# Designing a minibinder for a GNAT family acetyltransferase

The target is an acetyltransferase (GNAT) family protein from Bacteroidota.

Target sequence: MTIREALPNDFIELHAIRVAVKENILPDPGMITAADYELYMTQKGKGWVYETEEGILGFSIVDLEDKSVWALFVKPGHEGKSIGKTLHKVMLAWYFDQTKDTIWLSTAPKSRAEQFYRMQGWKEVGVERNGDLKFELSEEDWKK

Starting binder: VEIPPDASPAERKRIRRNEKALAELKEVLAERYPDYDVYVELIISPDGNGYRVNADIKLKKKEQ

The two are predicted to dock like this:
């Protein structure tokens, strides 16, 4: 099984995973498009996929311009296989090779993602207006 | 979907994966957004020496 760079041609598989994650509800089902995936993967940052013979089982995308995790999702039914941890590690290794800036993300409270990020050493720094938790991770903390 | 006859074996496999993924996406969208009708179409277009796969996804809010 292979970790590789995410490509615009992966859009359908990636978006199917994102929408299938039940804790990640979009207010408008059309608000994230193929153009958004391409923008974040090719201009603003970089992405990775966990690829198997049956297809893509997870992906991550980091925004280097905004210093944030744009996406990190594991296909439902494939949790507990360290796919998320592996994608997270590859993504952050690349990000901190590019910059020393602290990275941030927002995620839903009381979610599997919240627990995951706390276990990876991310620190809660606030709450967004929509109720999402804001987390940060410094290079120093990541390299520990 | 009709796969271009000159698509490589690898391209054919990728197109079939995307076809399956798009069907899954349609099902999940319909389940999670019951106020919407969901229409999907796989789009295969030339891209350099091969093919690019994309989707036309239409979400139409249901009338009462």
């Amino acid at each position: 099984m292979t970790i590789r760079e995410a490509l615009p041609n992966d859009f359908i598989e990636l978006h199917a995973i994102r929408v299938a994650v039940k804790e990640n509800i979009l207010p408008d089902p059309g608000m994230i498009t193929a153009a958004d995936y391409e923008l974040y993967m090719t201009q603003k940052g970089k992405g990775w996929v966990y690829e198997t013979e049956e297809g893509i089982l997870g992906f991550s995308i980091v925004d280097l311009e905004d210093k944030s995790v744009w996406a990190l999702f594991v296909k439902p039914g494939h949790e507990g296989k360290s796919i998320g941890k592996t994608l997270h590690k590859v993504m952050l290794a690349w990000y901190f090779d590019q910059t020393k800036d602290t990275i941030w993300l927002s995620t839903a409270p009381k979610s599997r993602a919240e627990q995951f990020y706390r276990m990876q050493g991310w620190k809660e720094v606030g709450v967004e207006r929509n109720g999402d938790l804001k987390f940060e991770l410094s290079e120093e903390d990541w390299k520990k | 979907v009709e796969i271009p006859p000159d698509a490589s074996p690898a391209e054919r496999k990728r197109i079939r994966r995307n076809e399956k993924a798009l069907a899954e996406l349609k099902e999940v969208l319909a389940e999670r957004y019951p106020d919407y009708d969901v229409y999907v179409e796989l789009i295969i277009s030339p891209d350099g020496n091969g093919y690019r796969v994309n989707a036309d996804i239409k979400l139409k809010k249901k009338e009462q």

All structures and effects on binding described here are computed predictions, not measurements.

## Mutant 1

What happens when the starting binder, the first parent, has Arg17 changed to Lys and Ala55 to Thr?

This mutant is expected to be a much weaker binder. On the binder's helix, Lys17 keeps the salt bridges to target Glu13 and Glu51 but loses arginine's close fit against Glu13 and Gly55. Thr55, on the second strand, still meets target Ile12. Either change could be responsible, and neither is kept.

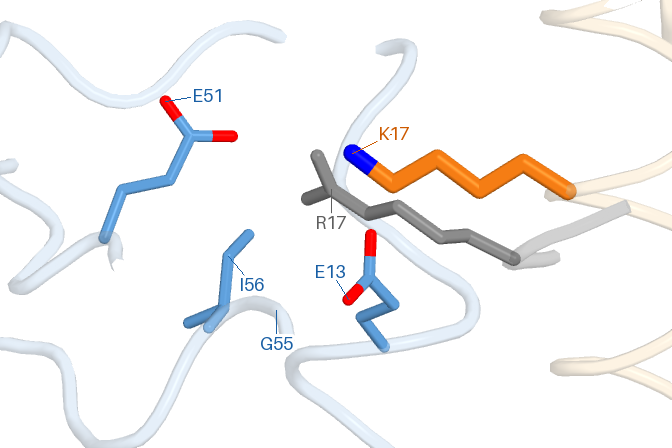
Arg17 to Lys near target Glu13, Glu51 and Gly55, with the old side chain gray, the new one orange and target residues blue. The close-ups each come from a single predicted structure, whose polar contacts are dashed; the description keeps to bonds found in a majority of the models.

## Mutant 2

How does the binder fare with Arg32 to Val and Tyr33 to Val?

A much weaker binder is expected, so the parent stays. Helix residue Arg32 hydrogen bonds to the target backbone at Val19, Val21 and Lys22, and loop residue Tyr33 does so at Leu26. Valine side chains cannot form such bonds, which may explain the drop, although Val33 still touches target Pro29.

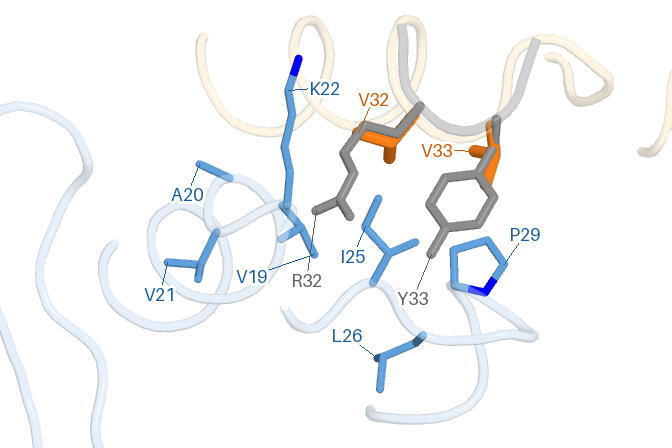
Arg32 to Val and Tyr33 to Val, with target Val19, Val21, Lys22, Leu26 and Pro29.

## Mutant 3

What follows from changing binder Arg17 to Gln and Tyr33 to Met?

The result is expected to be a weaker binder and is set aside. Neutral Gln17 gives up both salt bridges and only grazes target Glu53. Met33 stays against target Pro29 but lacks the hydroxyl to bond with Leu26.

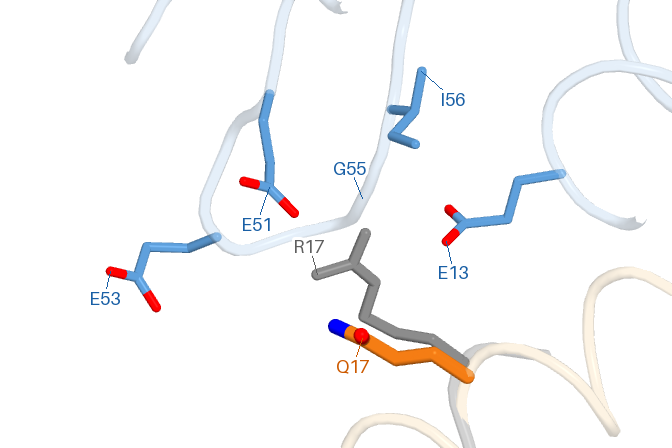
Arg17 to Gln beside target Glu13, Glu51 and Glu53.

## Mutant 4

What is the effect of Asp47 to Glu and Leu59 to Phe in the binder's strands?

This mutant is expected to be a stronger binder and becomes the parent. Leu59 touches target Pro29, whereas Phe59 covers both Pro29 and Gly30. Aromatic rings sit well against proline, and position 47 has no lasting target contact with either side chain. Phe59 is therefore a plausible contributor, though it is not tested alone.

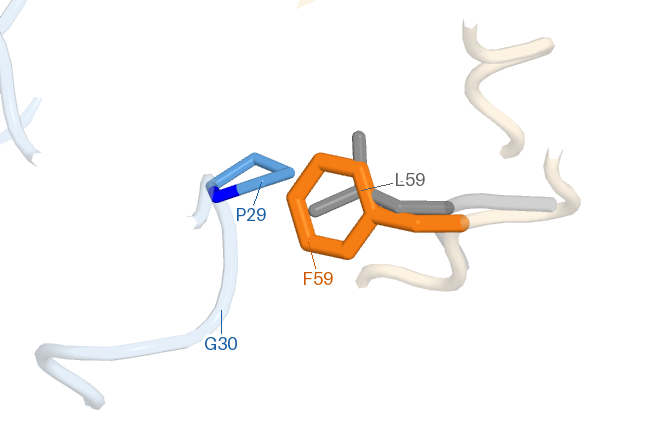
Leu59 to Phe with target Pro29 and Gly30.

## Mutant 5

How does the new parent respond to Arg52 to Gln and Phe59 to Tyr?

Predicted binding is about the same, and the parent is retained. On the second strand, Gln52 loses the salt bridge to target Glu38. Tyr59 preserves the ring's contacts and adds a hydrogen bond to the backbone of target Pro29. The loss and gain may cancel, or both may matter little.

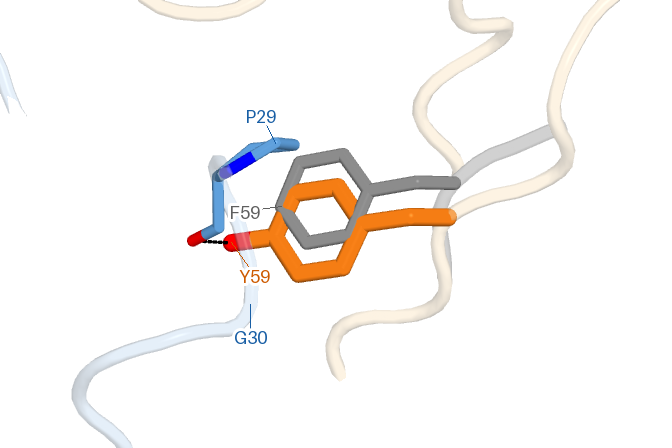
Phe59 to Tyr beside target Pro29 and Gly30.

## Mutant 6

What do Leu22 to Trp and Leu29 to Val do in the binder's helix?

They are expected to make a much weaker binder and are dropped. Despite its size, Trp22 only brushes target Ile12, which leucine rests against. The shorter Val29 no longer reaches target Val19. Leucine's shape may suit both hydrophobic spots better.

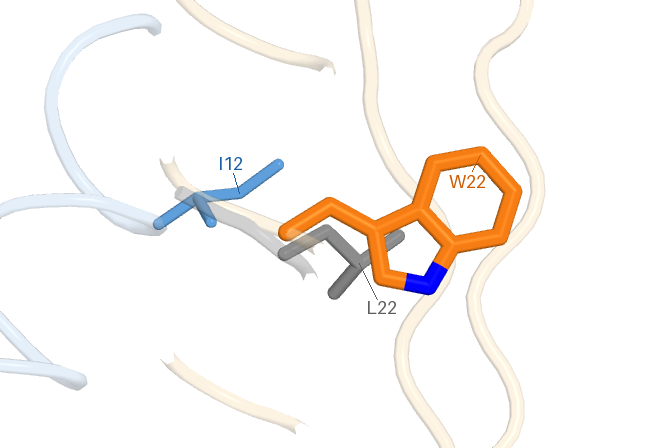
Leu22 to Trp next to target Ile12.

## Mutant 7

What if binder Val28 changes to Leu and Val53 to Ile?

A stronger binder is expected, and both changes pass into the parent. On the helix, Leu28 lies against target Ala16 and Ala20, where valine meets Val19 and Ala20. On the second strand, Ile53 keeps the backbone hydrogen bond to target Asn9 and now also nestles against that residue. Slightly larger hydrophobic side chains may fill these spaces better, but their shares cannot be separated.

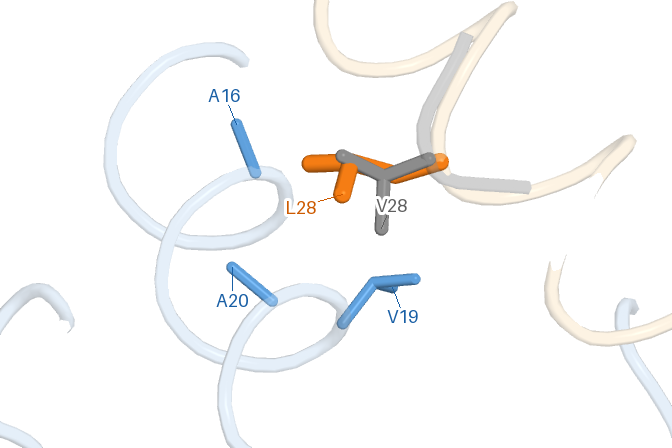
Val28 to Leu with target Ala16, Val19 and Ala20.

## Mutant 8

How do Asn18 to Ala and Ile57 to Phe affect this parent?

The mutant is expected to be a comparable binder and is not adopted. Ala18, on the helix, retains little of asparagine's contact with target Ile12. Phe57, on the second strand, meets target Phe11 as isoleucine does. Both positions may have some latitude.

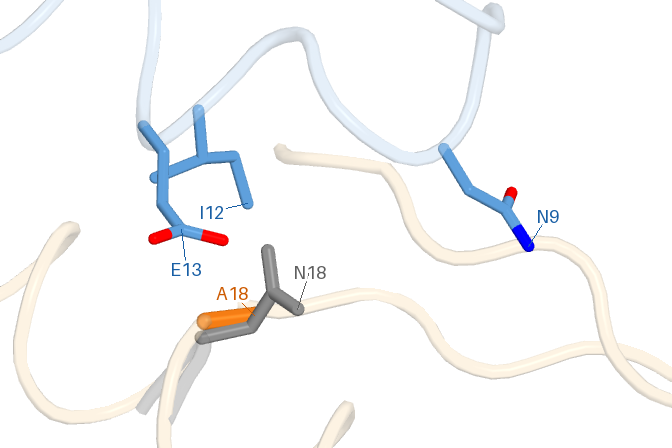
Asn18 to Ala near target Asn9, Ile12 and Glu13.

## Mutant 9

What comes of changing binder Leu28 to Gln and Ile53 to Pro?

The expectation is a weaker binder, so the parent stands. Polar Gln28 touches target Ala20 but no longer Ala16. Pro53 loses both the hydrogen bond and the close fit with target Asn9. Proline lacks a backbone NH and may distort the strand, since binder Tyr51 and Arg52 also lose their bonds to the target.

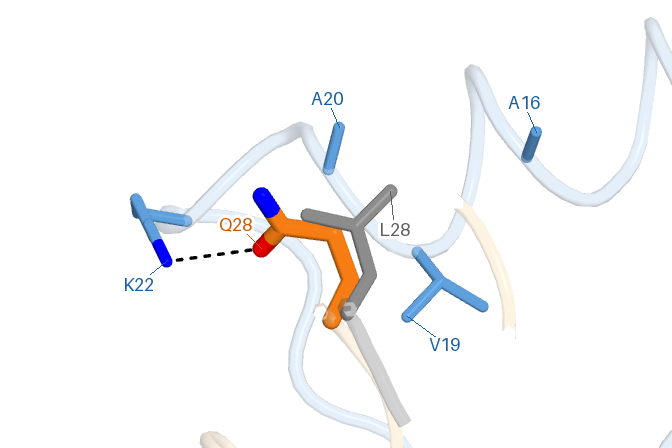
Leu28 to Gln among target Ala16, Val19, Ala20 and Lys22.

## Mutant 10

What happens when Leu28 to Gln is paired with Asn18 to Leu in the binder?

This pairing is expected to give a much weaker binder and is discarded. Gln28 again loses target Ala16, while Leu18 touches target Glu13 as well as Ile12. Binder Arg32 and Tyr51 lose hydrogen bonds to target Val21 and Asn9, respectively. The contacts do not clearly explain why the drop is so large.

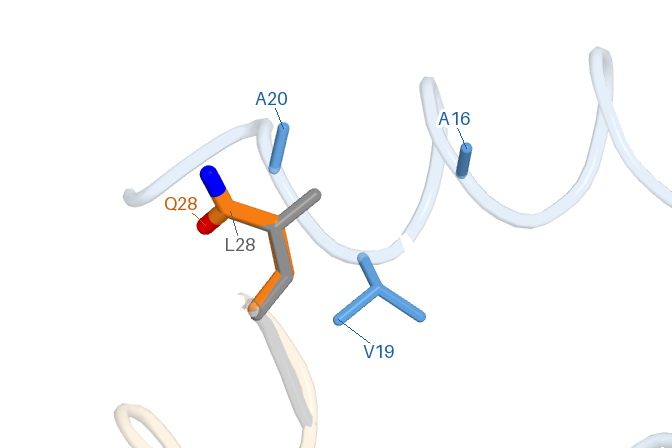
Leu28 to Gln with target Ala16, Val19 and Ala20.

## Mutant 11

How does the binder take Leu25 to Phe and Asn54 to Leu?

It is expected to be weaker than the parent, which stays. On the helix, Phe25 keeps leucine's contacts with target His15, Ala16 and Val19 and adds Ile12. Other helix contacts slip, so the ring may be too bulky. On the second strand, Leu54 loses asparagine's faint contacts with target Phe11, Ile12 and Ala34.

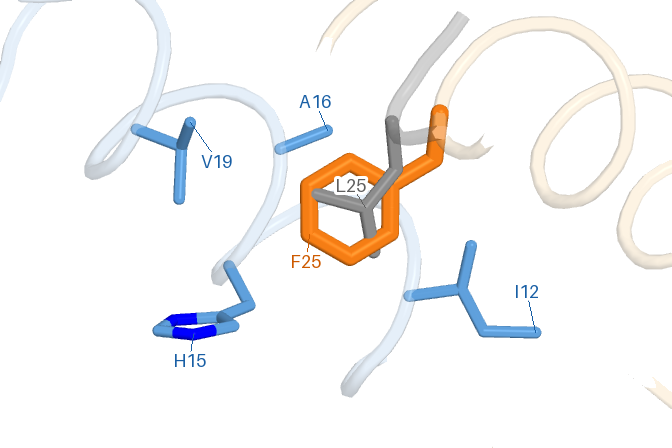
Leu25 to Phe among target Ile12, His15, Ala16 and Val19.

## Mutant 12

What about Lys13 to Leu and Leu25 to Ser in the binder's helix?

A weaker binder is expected, and neither change is kept. Small, polar Ser25 scarcely reaches target His15, Ala16 and Val19, probably leaving that patch poorly covered. Leu13 loses lysine's marginal contact with target Glu53.

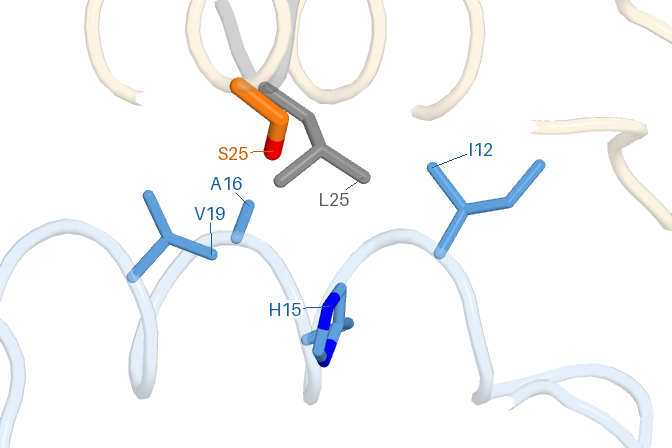
Leu25 to Ser with target Ile12, His15, Ala16 and Val19.

## Mutant 13

Where do Arg32 to Leu and Asn54 to Phe leave the binder?

It is expected to be weaker, so the parent is unchanged. Leu32 leans on target Lys22 but cannot replace arginine's hydrogen bonds to the backbone of Val19 and Val21. Phe54 only skims target Ile12. As in mutant 2, the missing donor at position 32 may matter.

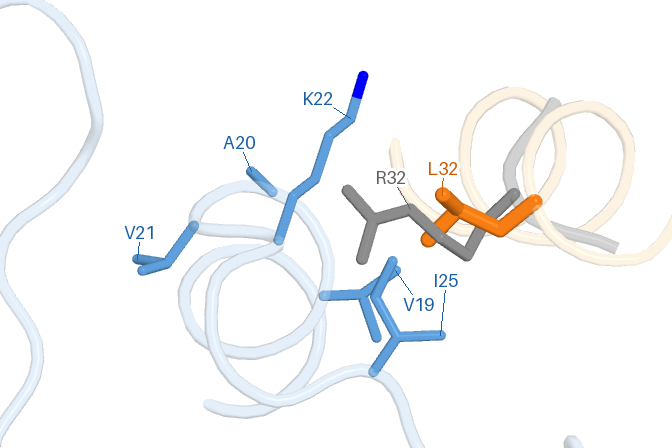
Arg32 to Leu near target Val19, Val21, Lys22 and Ile25.

## Mutant 14

What results from changing binder Leu22 to Ile and Phe59 to Lys?

This mutant is expected to be a much weaker binder and goes no further. Ile22 still meets target Ile12, but Lys59 leaves target Pro29 and Gly30. A flexible, charged chain is probably a poor substitute for the ring, though isoleucine's branching may also unsettle the helix.

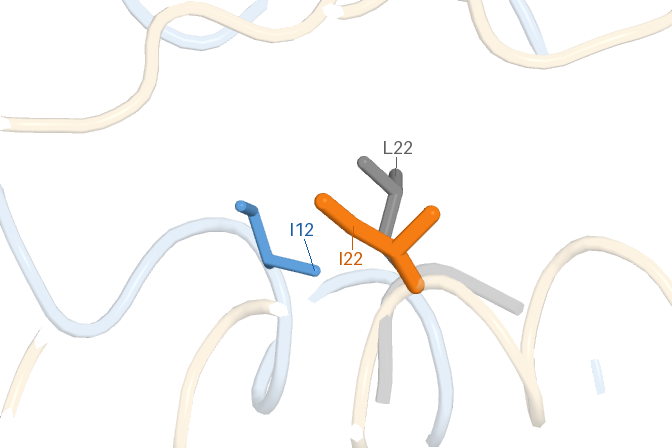
Leu22 to Ile beside target Ile12.

## Mutant 15

How does a binder with Asn18 to Ile and Leu25 to Glu compare with the parent?

It is expected to be much weaker and is not carried forward. Ile18 adds target Glu13 to its Ile12 contact. Glu25 still reaches target His15, Ala16 and Val19, but burying a charge on this largely nonpolar patch is probably costly. Binder Arg17 also loses its salt bridge to target Glu51.

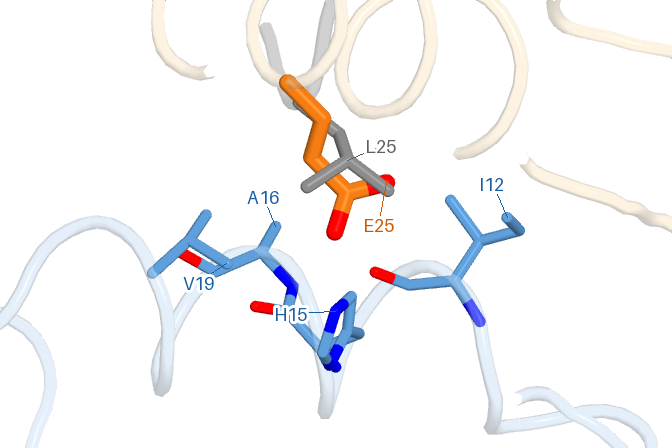
Leu25 to Glu near target Ile12, His15, Ala16 and Val19.

## Mutant 16

What do Leu29 to Met and Arg52 to Leu do to the binder?

Together they are expected to yield a weaker binder, and the parent remains. Met29 keeps the contact with target Val19, while Leu52 forfeits the salt bridge to target Glu38. Mutant 5 loses that bridge without a net penalty, so its loss may not be the whole explanation.

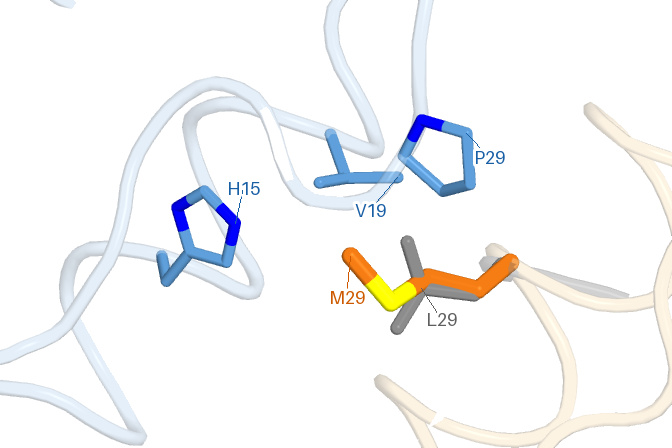
Leu29 to Met with target His15, Val19 and Pro29.

## What this target wants from a binder

The best design is mutant 7, which is expected to be a stronger binder than the start. It carries Val28 to Leu, Asp47 to Glu, Val53 to Ile and Leu59 to Phe.

Final sequence: VEIPPDASPAERKRIRRNEKALAELKELLAERYPDYDVYVELIISPEGNGYRINADIKFKKKEQ

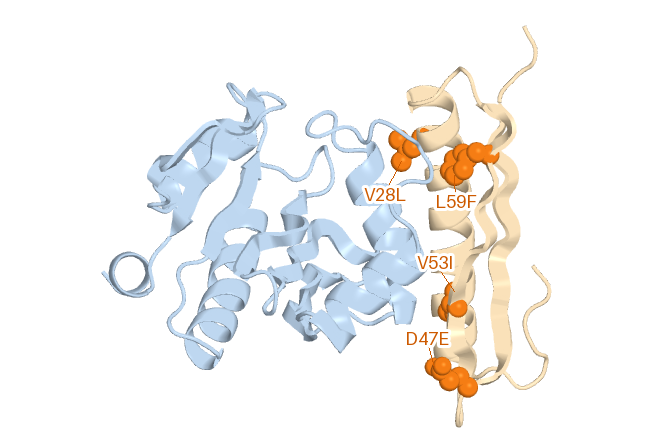
The final complex, with the target pale blue, the binder pale orange and side chains that differ from the start as orange spheres.

Because the changes come in pairs, preferences at single positions are inferences. Along the binder's helix, the predictions favor leucines at 22, 25, 28 and 29, covering target Ile12, His15, Ala16, Val19 and Ala20. Around them, they favor Arg17 for target Glu13 and Glu51, and the hydrogen bond donors Arg32 and Tyr33 for the target's backbone. On the second strand, they favor isoleucine at 53 against target Asn9 and an aromatic ring at 59 over target Pro29 and Gly30.

The predictions disfavor mutants that replace binder Arg17, Arg32 or Tyr33, or that put a small, charged or aromatic side chain at 25. The same goes for glutamine at 28, proline at 53 and lysine at 59.